# Editing a nanobody against a Kitasatospora acyl carrier protein

The target, an acyl carrier protein from Kitasatospora: MTDIASEQIPDVISQLVNLIAPTKKDRIGPDTKLVSELGYHSLAMVQMGLTLEDVFEFDGLPQERASALETVQEITDLVRELLDEGEGVLPTVDHLQSIVVPLGGDWPPAS

The starting nanobody, numbered sequentially along its chain: QVQLQESGGGLVQPGGSLRLSCAASGTILSESNNGWYRQAPGKERELVASITKTGRTQYAESVEGRFTISRDNVKNTLYLQMNSLKPEDTAMYYCRDIRSNSWGQGTQVTVSS

A model of the two together, with the target as the first chain:
Amino acid sequence: MTDIASEQIPDVISQLVNLIAPTKKDRIGPDTKLVSELGYHSLAMVQMGLTLEDVFEFDGLPQERASALETVQEITDLVRELLDEGEGVLPTVDHLQSIVVPLGGDWPPAS
Amino acid sequence: QVQLQESGGGLVQPGGSLRLSCAASGTILSESNNGWYRQAPGKERELVASITKTGRTQYAESVEGRFTISRDNVKNTLYLQMNSLKPEDTAMYYCRDIRSNSWGQGTQVTVSS
């Protein structure tokens, strides 16, 4: 099975963010705001954090850093930083599928 | 009290091999993500290889195919097998346990032409 490439991280994050979002958007960009645009409340933030830990196998997501996230790009930057520091791994395609399919998605996403 | 002790470094010719060991006490390596890092003089410390609790691994592009990270859960020891060594691999090598954010004191690897 193939691993997700590091170049695909922004696309993975955008899909996960939208799948979890209480208010879904047709287009999500790096500046999209989690709370004001996607309706993220505290439960959705917790779900996003746990999902990132599951997808990337982080050994505990830092709560202080996670609570400061406001935009999609900030999530992408945190994930890249943690992977660069050796704190997790890129998922296999199969692992990512096992997470996105129950959320109502598919990888790669259908147009 | 977490302690990580690296060993196995040394002087080697280009194309040679070394195996680094990192013996851990005060933490159980298999319950955390772990990694090997290196720092050459005048450079920033960089990730070399990592292994997760589930045994999945990642490597820096510069070492992929030449280095292998592994963990012996009975001995509570992390390893780095380094093959086809190059002068640019010369650095101080450190092991890290992510959950405890603990580092060893490092072991020197020198690859001289």
């Amino acid at each position: 099975m193939t691993d997700i490439a590091s170049e695909q991280i922004p696309d993975v994050i955008s899909q996960l963010v939208n799948l979890i979002a209480p208010t879904k958007k047709d287009r999500i960009g790096p500046d999209t705001k989690l709370v004001s645009e996607l309706g993220y409340h505290s439960l959705a933030m917790v779900q996003m954090g746990l999902t990132l830990e599951d997808v990337f196998e982080f050994d505990g997501l830092p709560q202080e850093r996670a609570s400061a996230l406001e935009t999609v790009q900030e999530i992408t930057d945190l994930v890249r930083e943690l992977l660069d520091e050796g704190e997790g791994v890129l998922p296999t395609v199969d692992h990512l599928q096992s997470i996105v399919v129950p959320l109502g998605g598919d990888w790669p996403p259908a147009s | 009290q977490v302690q990580l002790q690296e060993s196995g470094g040394g002087l080697v010719q280009p194309g040679g091999s070394l195996r680094l060991s990192c013996a851990a006490s005060g933490t159980i390596l298999s319950e955390s993500n772990n990694g090997w890092y290196r720092q050459a003089p005048g450079k920033e410390r960089e990730l070399v290889a990592s292994i997760t609790k589930t045994g999945r691994t990642q490597y820096a592009e510069s070492v992929e195919g030449r280095f292998t990270i592994s963990r012996d859960n009975v001995k509570n020891t992390l390893y780095l097998q380094m093959n086809s060594l190059k002068p640019e691999d010369t650095a101080m090598y450190y092991c890290r346990d992510i959950r405890s954010n603990s580092w060893g004191q490092g072991t020197q690897v020198t690859v001289s032409s």

Every structure and outcome here is a model prediction, not an experimental result.

## 1. Thr52Trp and Gln58Ser

Think of Thr52Trp with Gln58Ser, both in CDR2, as a large downgrade to predicted binding against the template, meaning the best design so far. The template's Thr52 hydrogen-bonded to target Glu57 and packed against Glu57 and Val89, while binder Gln58 also rested on Val89. The variant could not be placed reliably. Tryptophan may have been too bulky, or serine too short.

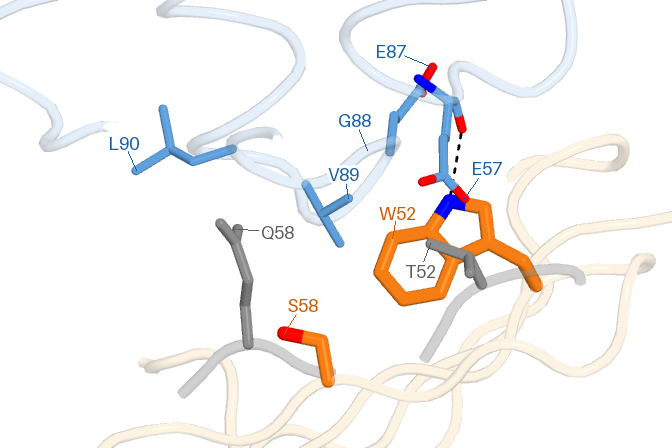
Thr52Trp and Gln58Ser near target Glu57 and Val89, with old side chains gray, new ones orange and target residues blue. In every panel, a dashed line is a polar contact in that particular model; some don't hold up in repeat predictions, and the text doesn't count them.

## 2. Thr52Asn and Gln58Met

Thr52Asn with Gln58Met appeared strongly detrimental to predicted binding. Again no dependable pose emerged. Asparagine can hydrogen-bond but lacks threonine's branched shape, which may have mattered against target Val89, although this pair could not separate the two edits.

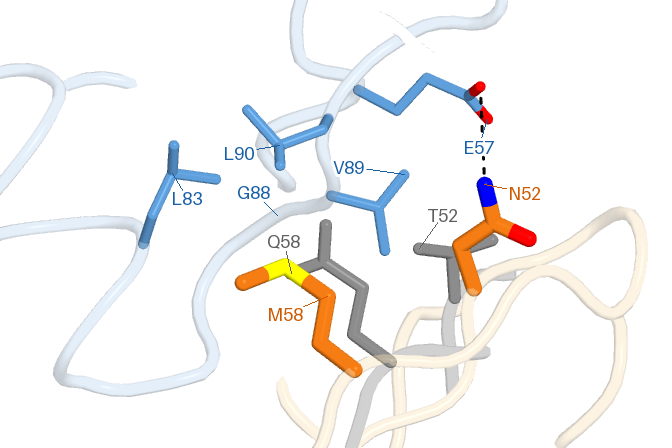
Thr52Asn and Gln58Met with target Glu57, Leu83 and Val89.

## 3. Arg56Leu

For this binder, Arg56Leu in CDR2 hindered predicted binding. Arginine had formed salt bridges with target Asp3 and Glu57, hydrogen-bonded to the Leu90 backbone and lain against Val89. Leucine packed against Glu57 and Val89, and binder Thr54 added packing on Glu57. This apparently could not replace a long, positive side chain among acidic neighbors.

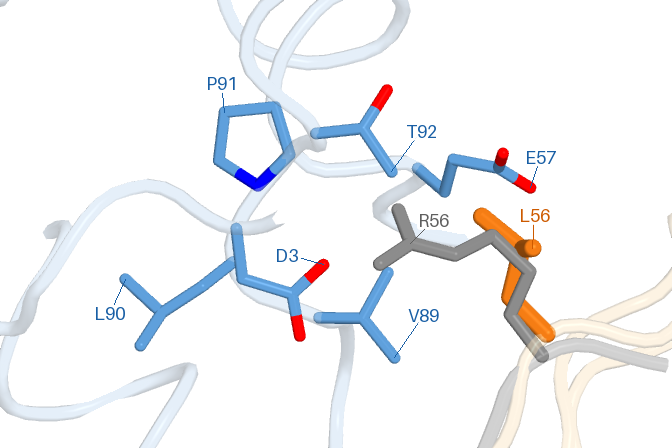
Arg56Leu with target Asp3, Glu57, Val89 and Leu90.

## 4. Thr54Gly and Gln58Tyr

Think of the CDR2 pair Thr54Gly and Gln58Tyr as a major setback for modelled binding. The variant had no trustworthy pose. Glycine removed the hydroxyl that had bonded to target Glu57, while tyrosine put a rigid ring where glutamine had met Val89. Either could have contributed.

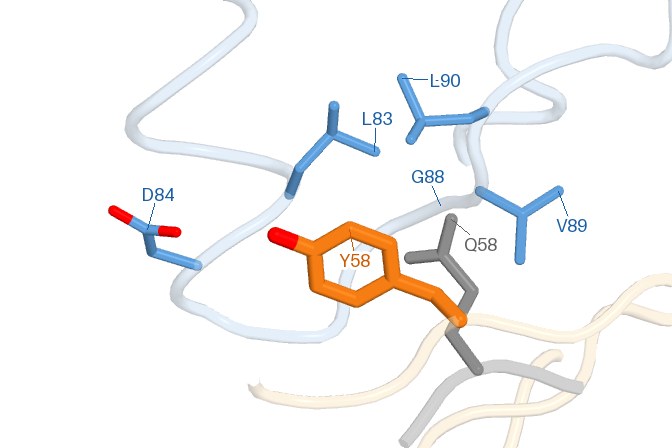
Gln58Tyr with target Leu83, Gly88 and Val89.

## 5. Thr57Val and Gln58Tyr

Thr57Val with Gln58Tyr appeared detrimental to predicted binding. Binder position 57 only grazed target Val89, before and after. Tyr58 merely brushed Val89 where glutamine had packed, although binder Arg56 gained packing against Glu57. Since tyrosine allowed a pose here, losing Thr54 may have added to the previous variant's larger drop.

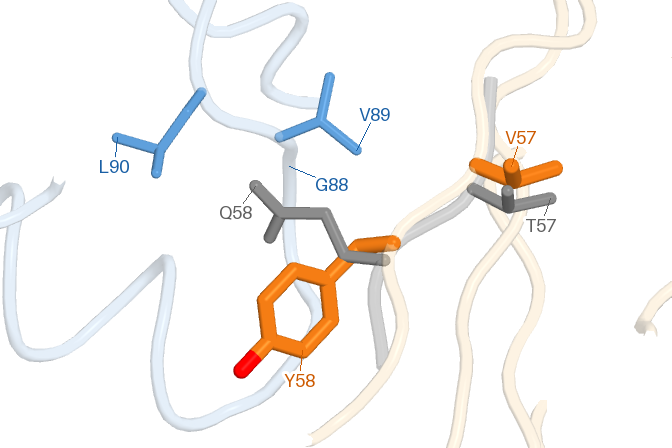
Thr57Val and Gln58Tyr with target Gly88, Val89 and Leu90.

## 6. Gln58Asn and Ile98Lys

For this binder, Gln58Asn with the CDR3 edit Ile98Lys weakened predicted binding. The shorter Asn58 gave up packing on target Val89 and only skimmed Leu83, Gly88 and Val89. Lys98 kept isoleucine's packing against target Glu87, added a salt bridge to it and reached Asp59. Attractive as that pairing looked, it did not yield a net gain.

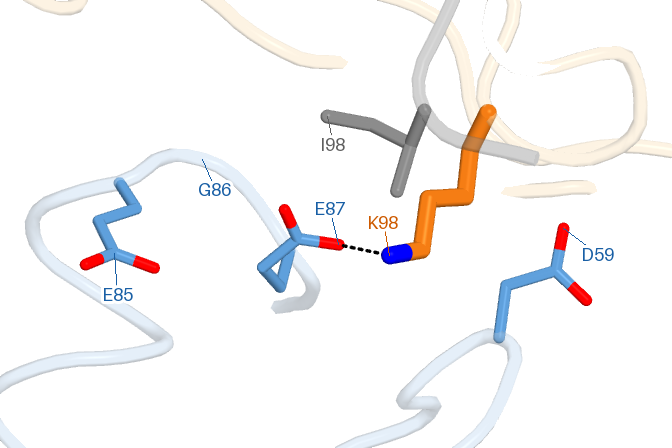
Ile98Lys with target Asp59 and Glu87.

## 7. Glu31Leu and Gln58Asn

Think of Glu31Leu in CDR1 with Gln58Asn as a downgrade to predicted binding. Binder residue 31 stayed at the fringe of target Asp59, while Asn58 again lost the packing on Val89. That recurring loss suggested asparagine was too short, though it was never tested alone.

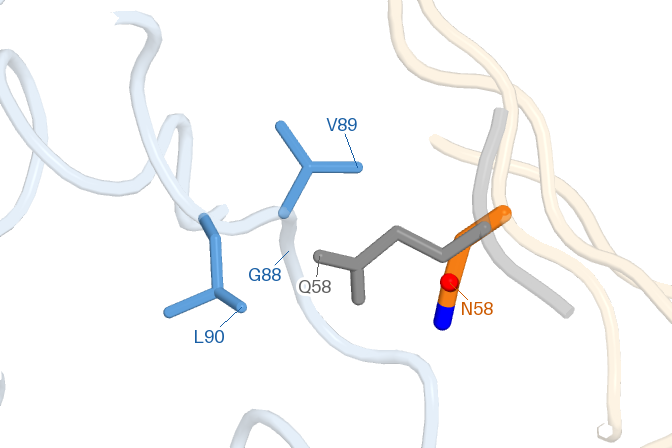
Gln58Asn with target Gly88, Val89 and Leu90.

## 8. Thr52Val and Ile98Asn

Thr52Val with Ile98Asn appeared beneficial to predicted binding, and this variant became the template. Valine, shaped like threonine but nonpolar, gave up the hydrogen bond to target Glu57 and packed against Glu57, Gly88 and Val89. Asn98 traded isoleucine's packing for hydrogen bonds to target Glu87 and the Gly86 backbone, and binder Arg99 settled against Asp59. Both edits plausibly suited their surroundings, so neither could claim the gain alone.

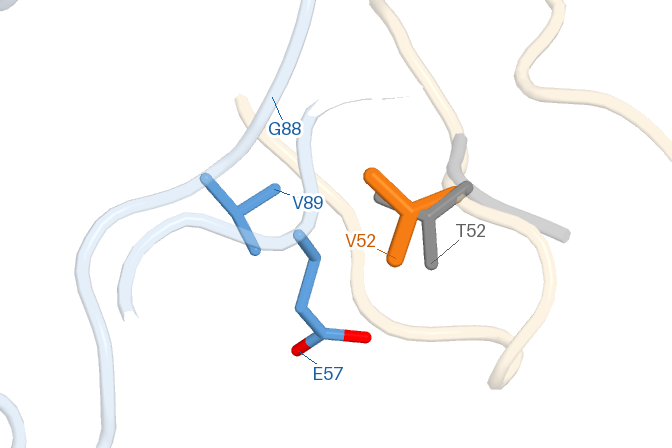
Thr52Val with target Glu57, Gly88 and Val89.

## 9. Arg56His and Asn98Gly

For this binder, Arg56His with Asn98Gly severely hindered predicted binding. Histidine, shorter and mostly uncharged, hydrogen-bonded to target Glu57 but lost arginine's links to Asp3, Val89 and Leu90. Gly98 kept no lasting contact where asparagine had bonded to Gly86 and Glu87, and binder Arg99 left Asp59. Weakening both loops together probably explained the size of the drop.

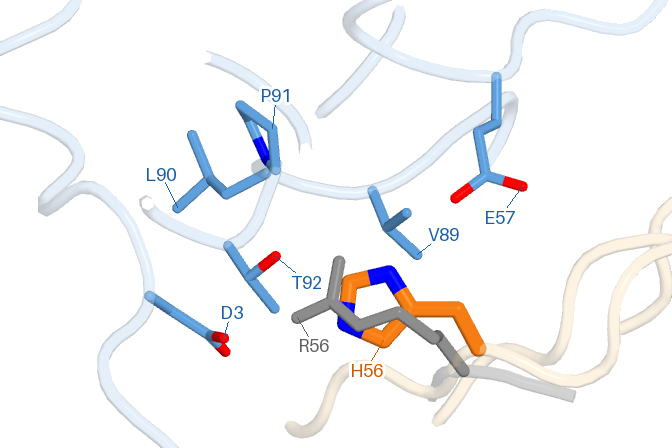
Arg56His with target Asp3, Glu57, Val89 and Leu90.

## 10. Gln58Met

Think of Gln58Met as an upgrade to predicted binding, carried forward in the new template. Glutamine had by now only brushed this part of the target, whereas methionine packed against Leu83, Val89 and Leu90. A flexible, nonpolar chain apparently suited this greasy patch, even though binder Ser32 and Asn33 lost their bonds to target Asp59. In hindsight, this pointed toward Asn52 as the trouble in variant 2, albeit on a different template.

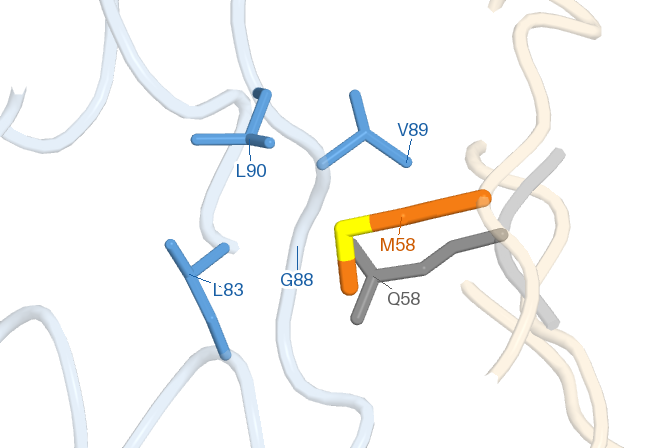
Gln58Met with target Leu83, Val89 and Leu90.

## 11. Glu31Gly and Asn33Gln

The CDR1 pair Glu31Gly and Asn33Gln appeared highly detrimental to modelled binding. Gly31 lost a marginal contact with target Asp59. Asn33 had hydrogen-bonded to the backbone of target Glu57 and Glu87; the longer glutamine instead bonded to the backbone of Gly86 and Gly88, packing against Glu87 and Gly88. Binder Asn98 gained a hydrogen bond to Glu87, but Arg99 lost a salt bridge with Asp59. Asparagine's bridge between the target loops may have been the important loss.

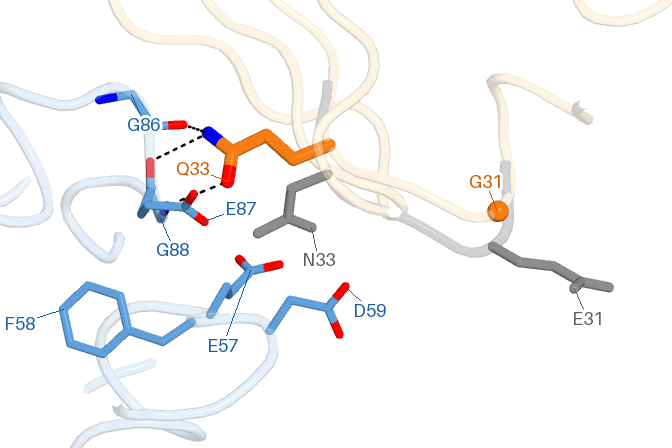
Glu31Gly and Asn33Gln with target Glu57, Asp59 and Gly86 through Gly88.

## 12. Ser32Arg and Asn33Asp

For this binder, Ser32Arg with Asn33Asp sharply reduced predicted binding, leaving no reliable pose. Ser32 had only grazed target Asp59. Aspartate matches asparagine's size but cannot donate side-chain hydrogen bonds to the Glu57 and Glu87 backbone, and it brings negative charge to an acidic surface. Arginine's bulk may also have interfered.

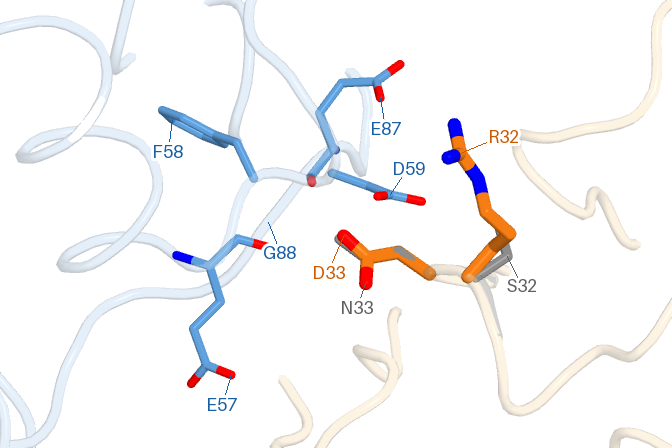
Ser32Arg and Asn33Asp, laid onto the earlier design's pose, with target Glu57, Asp59 and Glu87.

## 13. Ser50Thr and Gly55Asp

Think of Ser50Thr with Gly55Asp, both in CDR2, as an improvement in predicted binding; both edits entered the template. Thr50 retained serine's light touch on target Gly86 and Gly88 and also brushed Val89. Binder position 55 had no persistent target contact before or after. These small changes did not explain the gain.

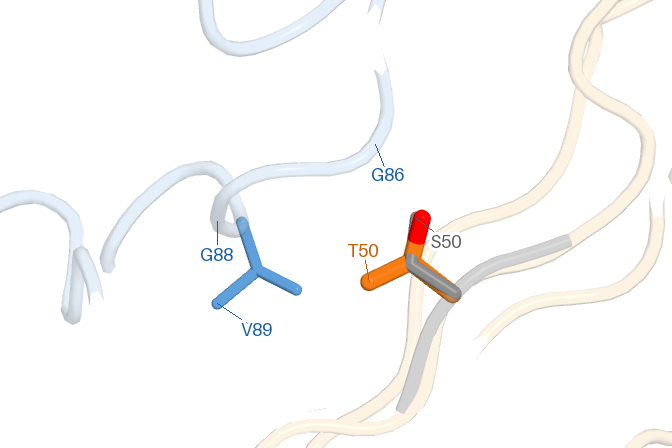
Ser50Thr with target Gly86, Gly88 and Val89.

## 14. Asn33Gln

Asn33Gln alone appeared strongly detrimental to predicted binding. Glutamine kept the hydrogen bond to the target Glu57 backbone and packed against Asp59, but bonded to the backbone of Gly88 instead of Glu87. An extra methylene was enough to do the damage, suggesting that this site needed asparagine's exact reach.

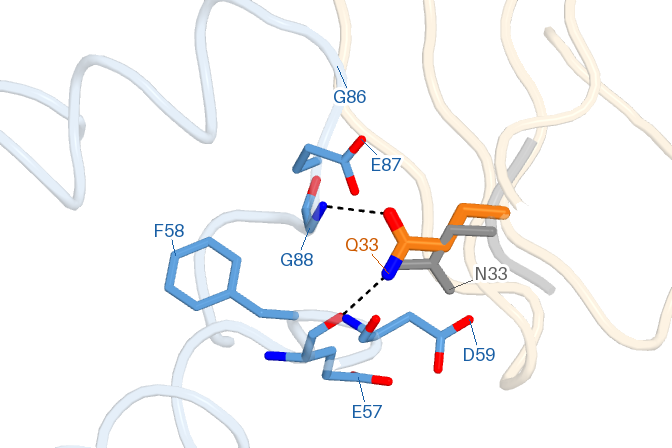
Asn33Gln with target Glu57, Asp59, Glu87 and Gly88.

## 15. Thr50Ser and Val52Thr

For this binder, the reversions Thr50Ser and Val52Thr greatly hindered predicted binding. Ser50 no longer reached target Val89, while Thr52 kept valine's packing and regained the hydrogen bond to Glu57. Binder Asn33 lost its bond to the Glu87 backbone, and Met58 slipped off Leu90. New hydrogen bonds from the Asn33 backbone to target Asp59 and from Asn98 to Glu87 evidently did not compensate. The more polar pair may have shifted how neighboring residues sat.

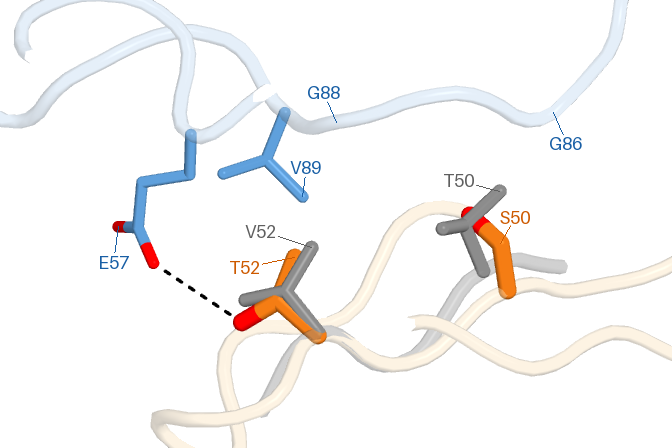
Thr50Ser and Val52Thr with target Glu57, Gly86, Gly88 and Val89.

## 16. Thr50Tyr and Asn98Glu

Think of Thr50Tyr with Asn98Glu as a steep downgrade to predicted binding. No convincing pose was found. Tyrosine may have crowded target Gly86, Gly88 and Val89, which threonine had only skimmed. Glutamate, meanwhile, removed the donor that had bonded to the Gly86 backbone and risked repelling Glu87.

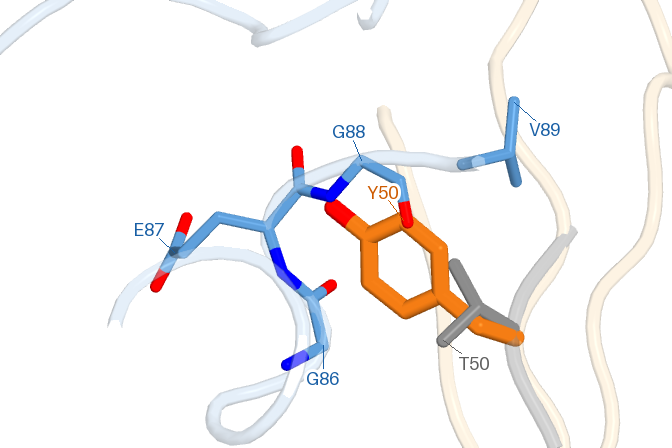
Thr50Tyr, laid onto the earlier design's pose, with target Gly86 through Val89.

## 17. Arg99Gln

Arg99Gln in CDR3 appeared inconsequential for predicted binding, and the template was kept. Both side chains only grazed target Asp59, and binder Asn33 gained a backbone hydrogen bond to that residue. The charge at position 99 seemed dispensable here.

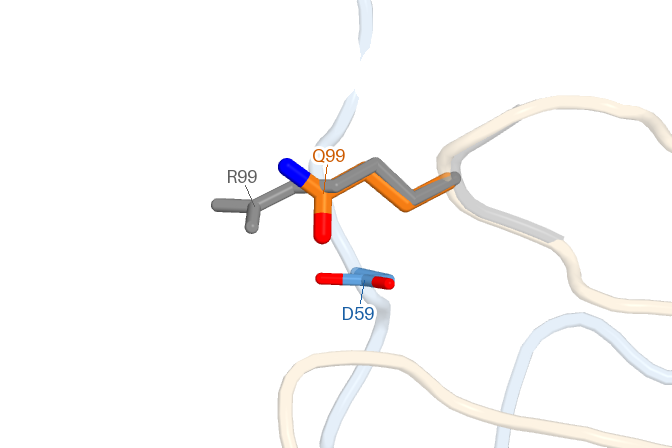
Arg99Gln with target Asp59.

## What this target wants from a binder

The best design was variant 13, carrying Ser50Thr, Thr52Val, Gly55Asp, Gln58Met and Ile98Asn. Its predicted binding was far better than the starting nanobody's, with a confidently modelled interface.

Its sequence: QVQLQESGGGLVQPGGSLRLSCAASGTILSESNNGWYRQAPGKERELVATIVKTDRTMYAESVEGRFTISRDNVKNTLYLQMNSLKPEDTAMYYCRDNRSNSWGQGTQVTVSS

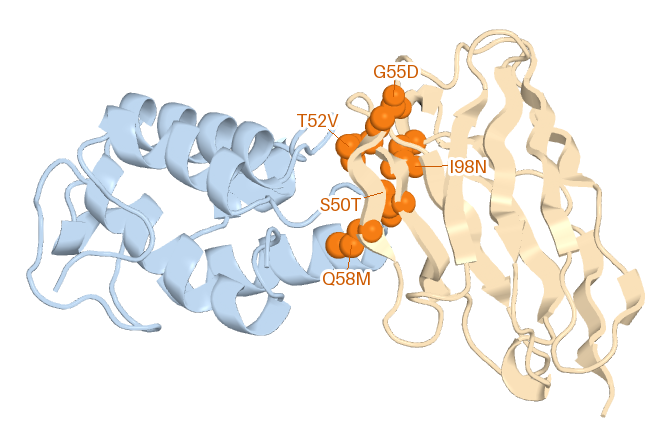
The final complex, with the target pale blue, the binder pale orange and side chains that differ from the start as orange spheres.

The predictions favor a binder that meets acidic side chains with positive charge, exposed backbone with hydrogen bonds, and the Val89 patch with nonpolar packing. Binder Arg56 paired with target Asp3 and Glu57, and Asn33 bridged the Glu57 and Glu87 backbone; every variant replacing either fared worse. Flexible, nonpolar Met58 suited target Leu83, Val89 and Leu90. Compact, branched Thr50 and Val52 and the hydrogen-bond donor Asn98 were also favored, though only ever tested in pairs.

Binder Thr54 bonded to target Glu57. Never edited, binder Lys53 and Arg96 formed salt bridges with target Asp59 and Glu87 respectively, while framework Tyr37 bonded to the Glu85 backbone and Leu47 packed against Gly86.

The predictions argue against lengthening binder residue 33 or giving up Arg56. More tentatively, they disfavor aromatic rings at 50, 52 and 58, short polar side chains at 58, glycine at 54 or 98, and acids at 33 or 98, where the binder faces an already negative surface.